A minibinder for a FecR domain, replacement by replacement

The surface that the binder covered was made mostly of β-strands, with a few short loops, and much of it lay near the target's C-terminus. The target was a FecR protein domain-containing protein from Comamonadaceae. All structures and effects on binding described here were inferred by computation, not observed in experiments.

Target sequence: MRFRTWTSLCGLMLAAAFASAQSAAPAAAAPSLSEHAGFVKNVRGDVQLLSANGAMRPASAGDVVAPIERIVTGKDSAASVVLRDGTTLVVGPSSRLDLKEFSFDATTQDGGMVIALLRGTLRMITGLIGKTHPDAVRIETQTVTIGIRGTDFIVQADAQ

Starting binder sequence: SEEEVEEYVKRYRMREVEMDAYDEKKGIRQKIRVYLVFEKDEDGENEDEKQEVTHPNNGKTYPYVVKANDPKYYVPKEKQREVLRQFANR

Here is the predicted structure of the unmutated complex.
Amino acid sequence: MRFRTWTSLCGLMLAAAFASAQSAAPAAAAPSLSEHAGFVKNVRGDVQLLSANGAMRPASAGDVVAPIERIVTGKDSAASVVLRDGTTLVVGPSSRLDLKEFSFDATTQDGGMVIALLRGTLRMITGLIGKTHPDAVRIETQTVTIGIRGTDFIVQADAQ
Amino acid sequence: SEEEVEEYVKRYRMREVEMDAYDEKKGIRQKIRVYLVFEKDEDGENEDEKQEVTHPNNGKTYPYVVKANDPKYYVPKEKQREVLRQFANR
């Protein structure tokens, strides 16, 4: 009894372990590729979110921010947003900011972002994308595209 | 808050880079200011940072280097406070 079970289990267990391990891992990652880029952490004053379909809503702490949404701040207003890679964006007063592109794979830490500051001020404190792939962080204005390799910076863009 | 701004000013330095940009196709002229924030480095070991600007008029990228450890190019502390207050809770 001990003789037969030992030899049979050893052979079958090795084959099953290889098959089970490979078939499980790749399928589980799809939900982590979220349709959202991050969430609103803090709001001061008048802050609106503009969806891709043109719908506007007041921003509140905890609101999910999707890629291609616009953040709009009024006078004496500011908002902070935390992206999935840990990047913090602080949108200053009288500002228009588009989260044009955002991708981040938490497993490989690959990703990139394109932030468009149409007017106003933005403070960025970089997360994993900016720390590991600084070339993958781009800031656009109405006139130029800026690559910044720092970890904490402020961009001010005014139309003249 | 003012306390957060003052704590930040004690710990960090700030450099300003200003660009005058013109997009001929859009007819837009824009002044862009970038403030780069550096932790004070007692050993002077902070590296110069490369920046890139792509001009829409000709599509070229222009790298430039911001010297991190030259104190004569730091933003004065009162201007640093003014810039940071835009983002502070009131």
């Amino acid at each position: 009894m001990r003789f037969r079970t030992w030899t049979s289990l050893c052979g079958l267990m090795l084959a099953a372990a290889f098959a089970s391990a490979q078939s499980a891992a790749p399928a589980a990652a799809a939900p982590s590729l979220s349709e959202h880029a991050g969430f609103v952490k803090n709001v001061r004053g008048d802050v609106q979110l503009l969806s891709a379909n043109g719908a506007m809503r007041p921003a509140s702490a905890g609101d999910v921010v999707a890629p291609i949404e616009r953040i709009v701040t009024g006078k004496d207003s500011a908002a902070s947003v935390v992206l999935r890679d840990g990047t913090t964006l602080v949108v200053g007063p009288s500002s228009r900011l588009d989260l044009k592109e955002f991708s981040f794979d938490a497993t490989t830490q690959d990703g990139g972002m394109v932030i468009a500051l149409l007017r106003g001020t933005l403070r960025m404190i970089t997360g994993l994308i900016g720390k590991t792939h600084p070339d993958a962080v781009r800031i656009e204005t109405q006139t130029v595209t800026i690559g910044i390799r720092g970890t904490d910076f402020i961009v001010q863009a005014d139309a003249q | 808050s003012e306390e957060e701004v003052e704590e930040y000013v004690k710990r960090y330095r700030m450099r300003e880079v200003e660009m005058d940009a013109y997009d001929e196709k859009k007819g837009i002229r824009q002044k862009i200011r970038v403030y780069l924030v550096f932790e004070k480095d007692e050993d002077g070991e902070n590296e110069d940072e490369k920046q890139e600007v792509t001009h829409p008029n000709n599509g070229k990228t222009y790298p430039y280097v911001v010297k991190a450890n030259d104190p004569k190019y730091y933003v004065p502390k009162e201007k640093q406070r003014e810039v940071l207050r835009q983002f502070a809770n009131r």

The 90-residue binder paired its second strand with the backbone of target Asp152 through Asp158, and its third with target Thr145 and Gly147. Its first helix reached target Arg123, while its second laid Phe87 against target Val90, Leu122, Ile154 and their neighbours. Each candidate was made by replacing binder residues in the incumbent, the best design so far, and was compared with it.

1. Asp23 to Ile with Gln30 to Thr made the design far less likely to bind, by the model. On the second strand, Gln30 had hydrogen-bonded to target Thr141, Thr143 and the Gln142 backbone, whereas the shorter threonine only rested against Thr143. Position 23, on the first strand, touched target Thr143 before and after. The lost hydrogen bonds were a plausible cause, but either replacement could have contributed.

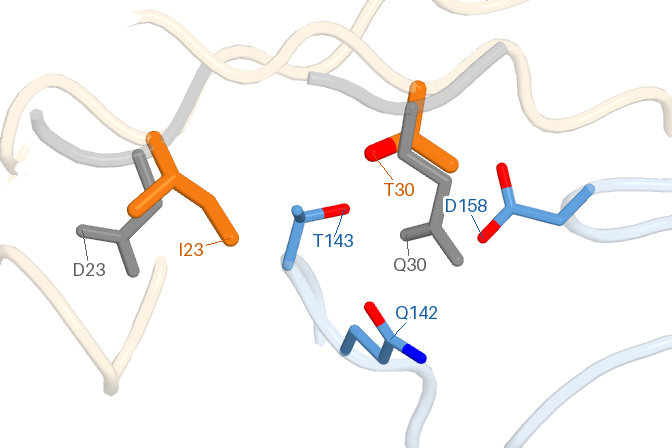
Gln30 to Thr and Asp23 to Ile near target Gln142, Thr143 and Asp158, with the old binder laid onto the new pose, old side chains gray, new ones orange and target residues blue. Each close-up shows one of several predicted models, with close polar atoms joined by dashes; the text follows the consensus of the predictions, so the two can differ.

2. Gln30 to Thr, now with Tyr35 to Glu, was predicted to diminish binding greatly. Tyr35, on the second strand, had paired backbones with target Ile154 and leaned against it. A charged glutamate probably suited that hydrophobic neighbour poorly, but the candidate could not be placed reliably on the target, leaving its contacts unknown.

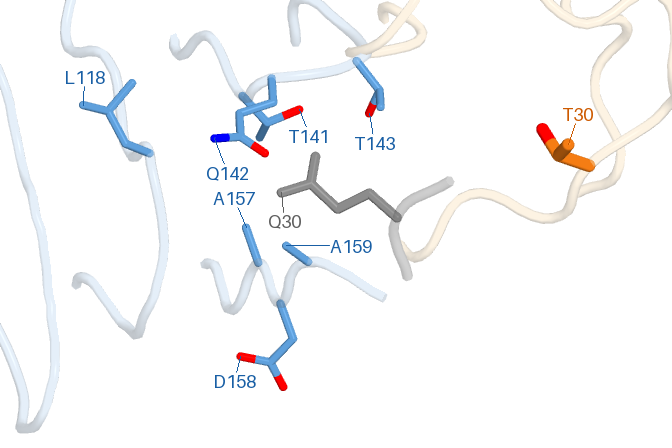
Gln30 to Thr, laid onto the earlier design's pose, near target Thr141, Gln142, Thr143 and Asp158.

3. With Tyr35 to Asn and Leu84 to Lys, the model found binding much less likely. Again no dependable pose emerged. Leu84, on the second helix, had only grazed target Arg123 and Ile154. Both unplaced candidates lacked Tyr35, suggesting that its ring mattered, though it was never replaced alone.

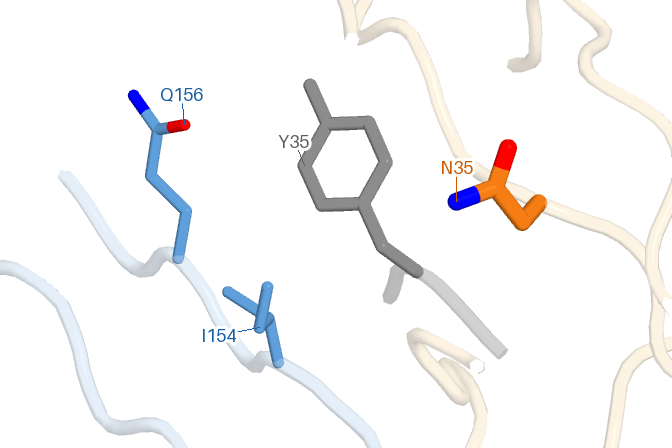
Tyr35 to Asn, laid onto the earlier design's pose, beside target Ile154 and Gln156.

4. Asp23 to Lys alone was predicted to diminish binding sharply. Lysine lay against target Thr143 just as aspartate had, and binder Ile32 gained contact with target Ala157, so the contacts did not explain the drop. Together with the first candidate, this hinted that position 23 preferred a small acidic side chain.

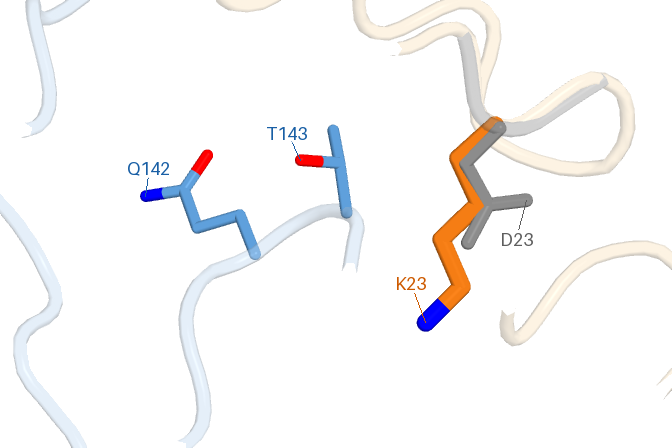
Asp23 to Lys beside target Gln142 and Thr143.

5. Val37 to Leu was predicted to boost binding, and this candidate became the incumbent. Both residues, on the second strand, paired backbones with target Asp152 and packed against it. Elsewhere, binder Glu52 gained backbone pairing with target Arg149, while binder Tyr8 lost its hydrogen bond to target Arg123. The longer side chain may have helped by subtly reseating the strands.

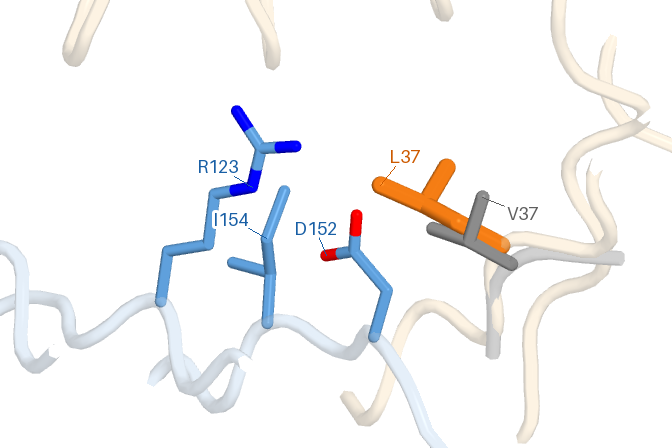
Val37 to Leu among target Arg123, Asp152 and Ile154.

6. Tyr8 to Glu and Ala88 to Glu gave a design more likely to bind, by the model, and both were carried forward. Tyr8, on the first helix, had by now only brushed target Arg123; Glu8 formed a salt bridge with it. Loop residue 88 went from no steady contact to a faint one with target Arg44, and binder Tyr12 gained a hydrogen bond to target Asp152. The new charge pair looked useful, although this comparison could not divide the credit.

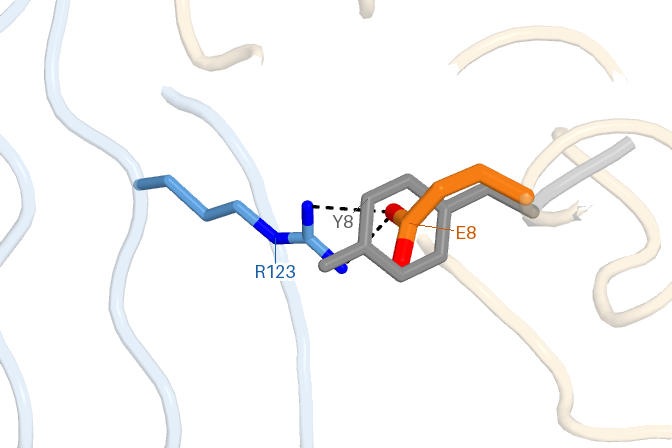
Tyr8 to Glu facing target Arg123.

7. Leu37 to Met with Arg90 to Phe left predicted binding about the same, so the incumbent stayed. Methionine preserved leucine's contacts with target Asp152. At the binder's C-terminus, arginine had skimmed target Lys41 and Asn42, whereas phenylalanine settled across a patch including target Val43, Ala78 and Val90. Covering more surface brought no evident net benefit.

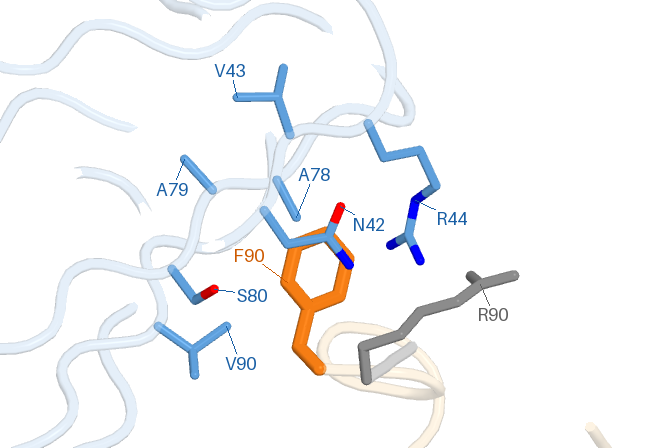
Arg90 to Phe near target Asn42, Val43, Arg44, Ala78 and Val90.

8. Glu8 to Phe made the candidate far less likely to bind, by the model. The salt bridge to target Arg123 gave way to glancing contact with Arg123 and Asp152, and binder Tyr12 lost its hydrogen bond. This single replacement isolated position 8 and suggested that an aromatic ring could not substitute for a negative charge there.

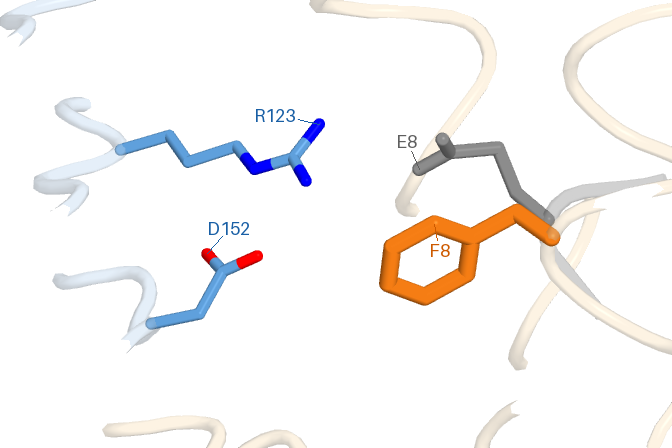
Glu8 to Phe beside target Arg123 and Asp152.

9. Predicted binding hardly moved with Asp48 to Glu and Glu88 to Lys, and neither was kept. Loop position 48 had no lasting target contact in either form. Lys88 hydrogen-bonded through its backbone to target Arg44 but brought a positive charge near target Arg123, effects that may have offset each other. Binder Tyr12's hydrogen bond vanished here too, so it appeared dispensable.

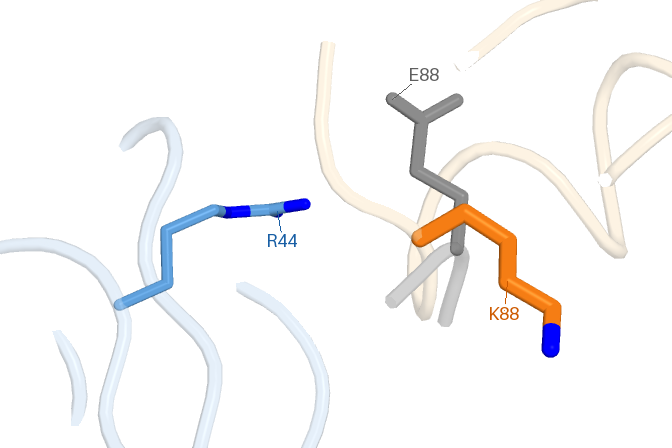
Glu88 to Lys near target Arg44.

10. Glu8 to Asp was about as likely to bind as the incumbent, by the model, and glutamate was retained. Though shorter by one methylene group, aspartate still formed the salt bridge with target Arg123. Charge therefore seemed to matter more than exact reach.

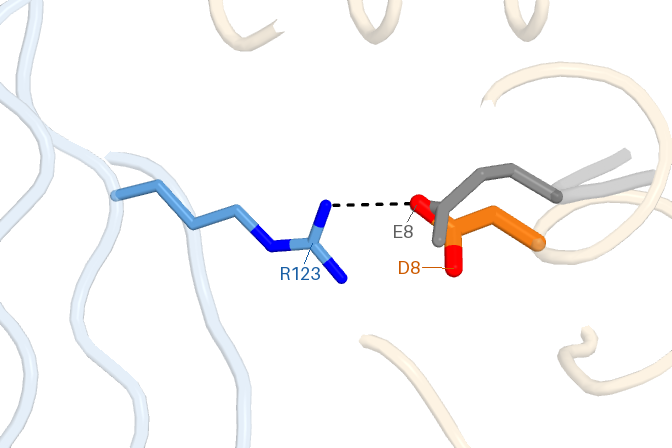
Glu8 to Asp facing target Arg123.

11. Ile32 to Val with Arg33 to Lys was predicted to diminish binding. On the second strand, the smaller valine still met target Thr141 but no longer reached Ala157. Lysine kept the backbone pairing with target Gln156 but lacked arginine's salt bridge to target Asp158. Each conservative replacement thus gave up a contact, and either loss could have mattered.

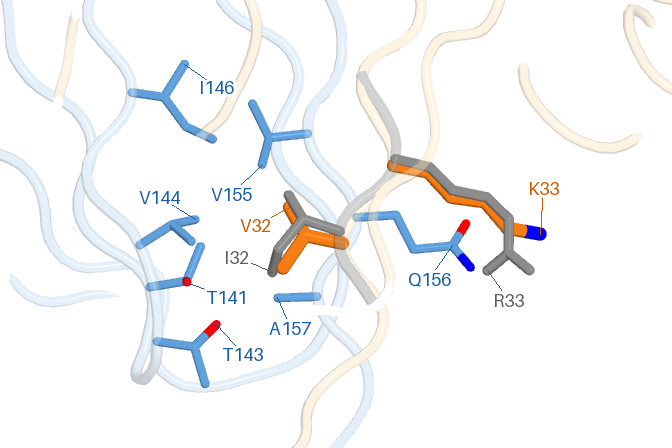
Ile32 to Val and Arg33 to Lys near target Thr141, Val144, Gln156 and Ala157.

12. The candidate carrying Lys31 to Gln and Val53 to Gln was less likely to bind, by the model. Position 31 retained its backbone pairing with target Asp158. On the third strand, Val53 had rested on target Ile148, whereas glutamine only grazed target Thr145. Losing that hydrophobic contact seemed the likelier cause, although binder Val83 also left target Ile154 and neither replacement was tested alone.

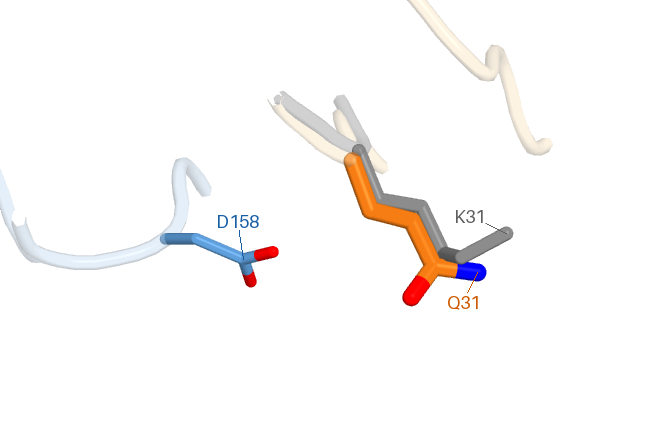
Lys31 to Gln beside target Asp158.

13. Ile28 to Glu and Leu84 to Ala were together predicted to diminish binding severely. Ile28, on the second strand, had packed against target Thr143; glutamate scarcely touched that loop. Alanine lost leucine's light contacts with target Arg123 and Ile154. The whole binder shifted, and its Val83 came off target Ile154, so one or both hydrophobic residues may have helped hold it in position.

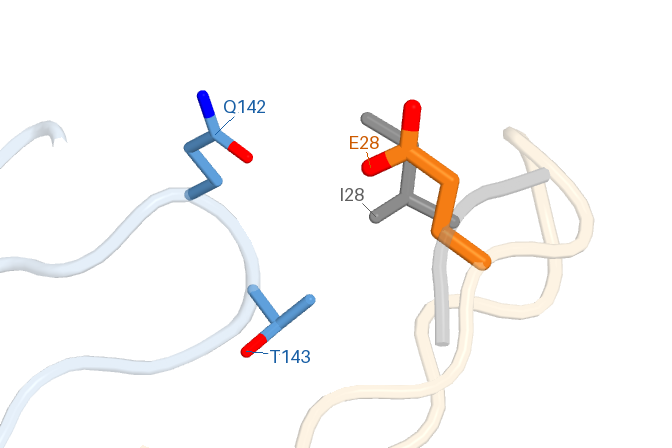
Ile28 to Glu near target Gln142 and Thr143.

14. Binding became less likely, by the model, with Glu52 to Gln and Leu84 to Tyr. Glu52, on the third strand, had held target Arg149 through backbone pairing, packing and a salt bridge. Neutral glutamine made only marginal contact with target Gly147 and Arg149, while Tyr84 merely brushed target Arg123. The charge may have steadied the strand pairing, but a cost from tyrosine could not be excluded.

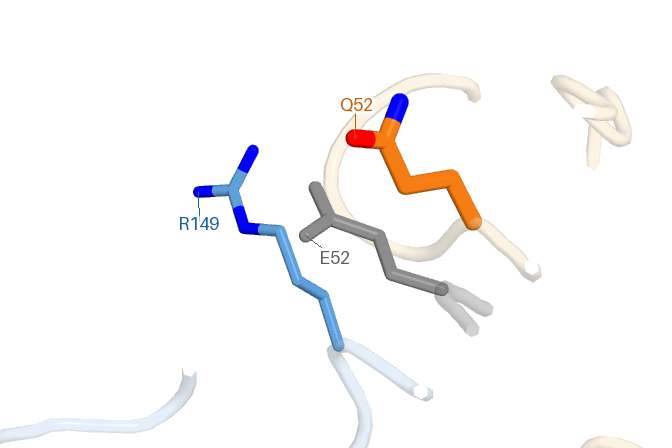
Glu52 to Gln beside target Arg149.

15. Ala21 to Gln made no appreciable difference to predicted binding and was not adopted. Both side chains lay against target Val144, suggesting that this first-strand position had room for a larger, polar residue but gained nothing from it.

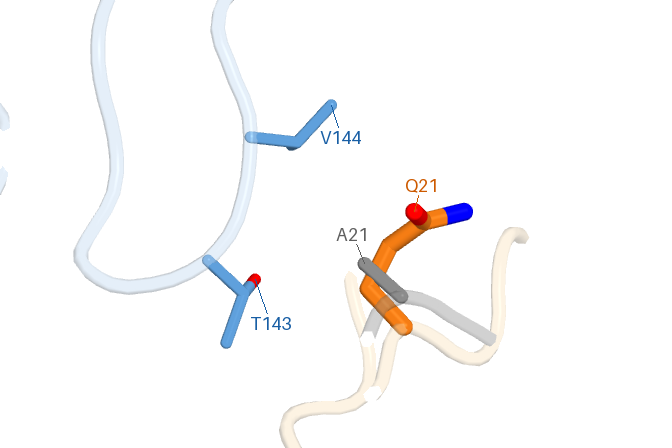
Ala21 to Gln near target Thr143 and Val144.

16. Glu8 to Tyr with Met19 to Leu was predicted to diminish binding greatly. Like phenylalanine earlier, tyrosine forfeited the salt bridge and only skimmed target Arg123 and Asp152. On the first strand, leucine lost methionine's contact with target Ile146. The result fitted a preference for an acid at position 8, leaving the share owed to Leu19 uncertain.

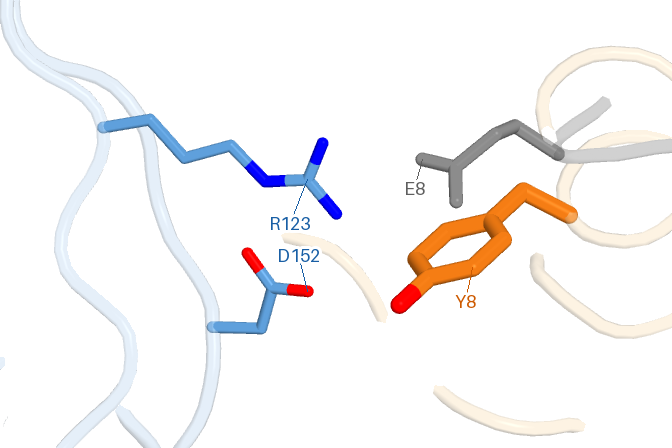
Glu8 to Tyr beside target Arg123 and Asp152.

17. His55 to Leu and Pro56 to Lys were predicted to boost binding, and both entered the incumbent. On the third strand, histidine had leaned on target Val144, whereas leucine met target Ile146. Proline had barely reached target Thr145; lysine, which has the backbone NH that proline lacks, paired backbones with it. Binder Arg29 also gained pairing with target Gln160. Better hydrophobic packing and a more regular strand could both have contributed.

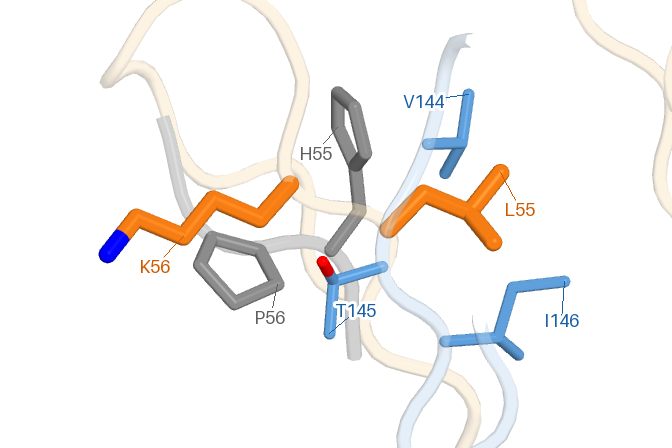
His55 to Leu and Pro56 to Lys along target Val144, Thr145 and Ile146.

Candidate 17 was the best design overall, combining Tyr8 to Glu, Val37 to Leu, His55 to Leu, Pro56 to Lys and Ala88 to Glu. By the model, it was far more likely to bind than the start, and its interface was predicted with confidence.

Final binder sequence: SEEEVEEEVKRYRMREVEMDAYDEKKGIRQKIRVYLLFEKDEDGENEDEKQEVTLKNNGKTYPYVVKANDPKYYVPKEKQREVLRQFENR

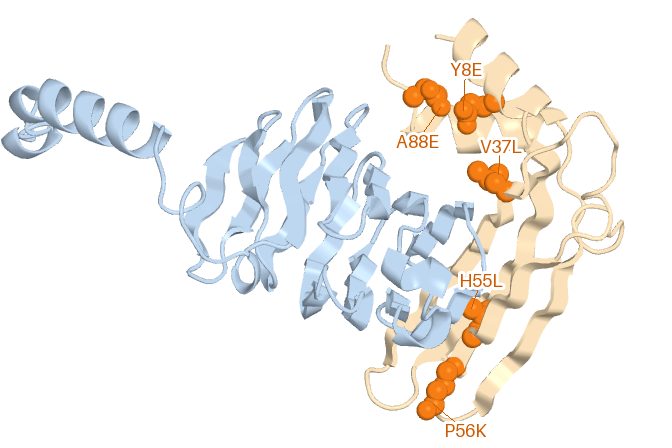
The whole final complex, with the target pale blue, the binder pale orange and side chains that differ from the start as orange spheres.

The predictions favored a binder that paired its second strand with target Asp152 through Gln160 and its third with target Thr145 through Arg149. Along these strands they favored hydrophobic side chains at binder positions 28, 32, 53 and 55, tyrosine at 35, and a residue able to pair its backbone at 56, although that evidence came from paired replacements. At 37, leucine was preferred to valine, and methionine appeared acceptable. Binder Phe87 sat against a broad target patch at both start and finish but was never tested.

Among polar contacts, the clearest predicted preference was for glutamate or aspartate at binder position 8, opposite target Arg123. The predictions also favored keeping binder Asp23 and, less certainly, Gln30 against the target's Thr141 to Thr143 loop, Arg33 opposite target Asp158, and Glu52 opposite target Arg149. Binder positions 21, 48, 88 and 90 seemed tolerant of the changes tried. The choices to avoid, by the model, were an aromatic ring at 8, lysine at 23 and, more tentatively, proline in a pairing strand, replacing Leu84, or putting polar side chains where hydrophobic ones met the target.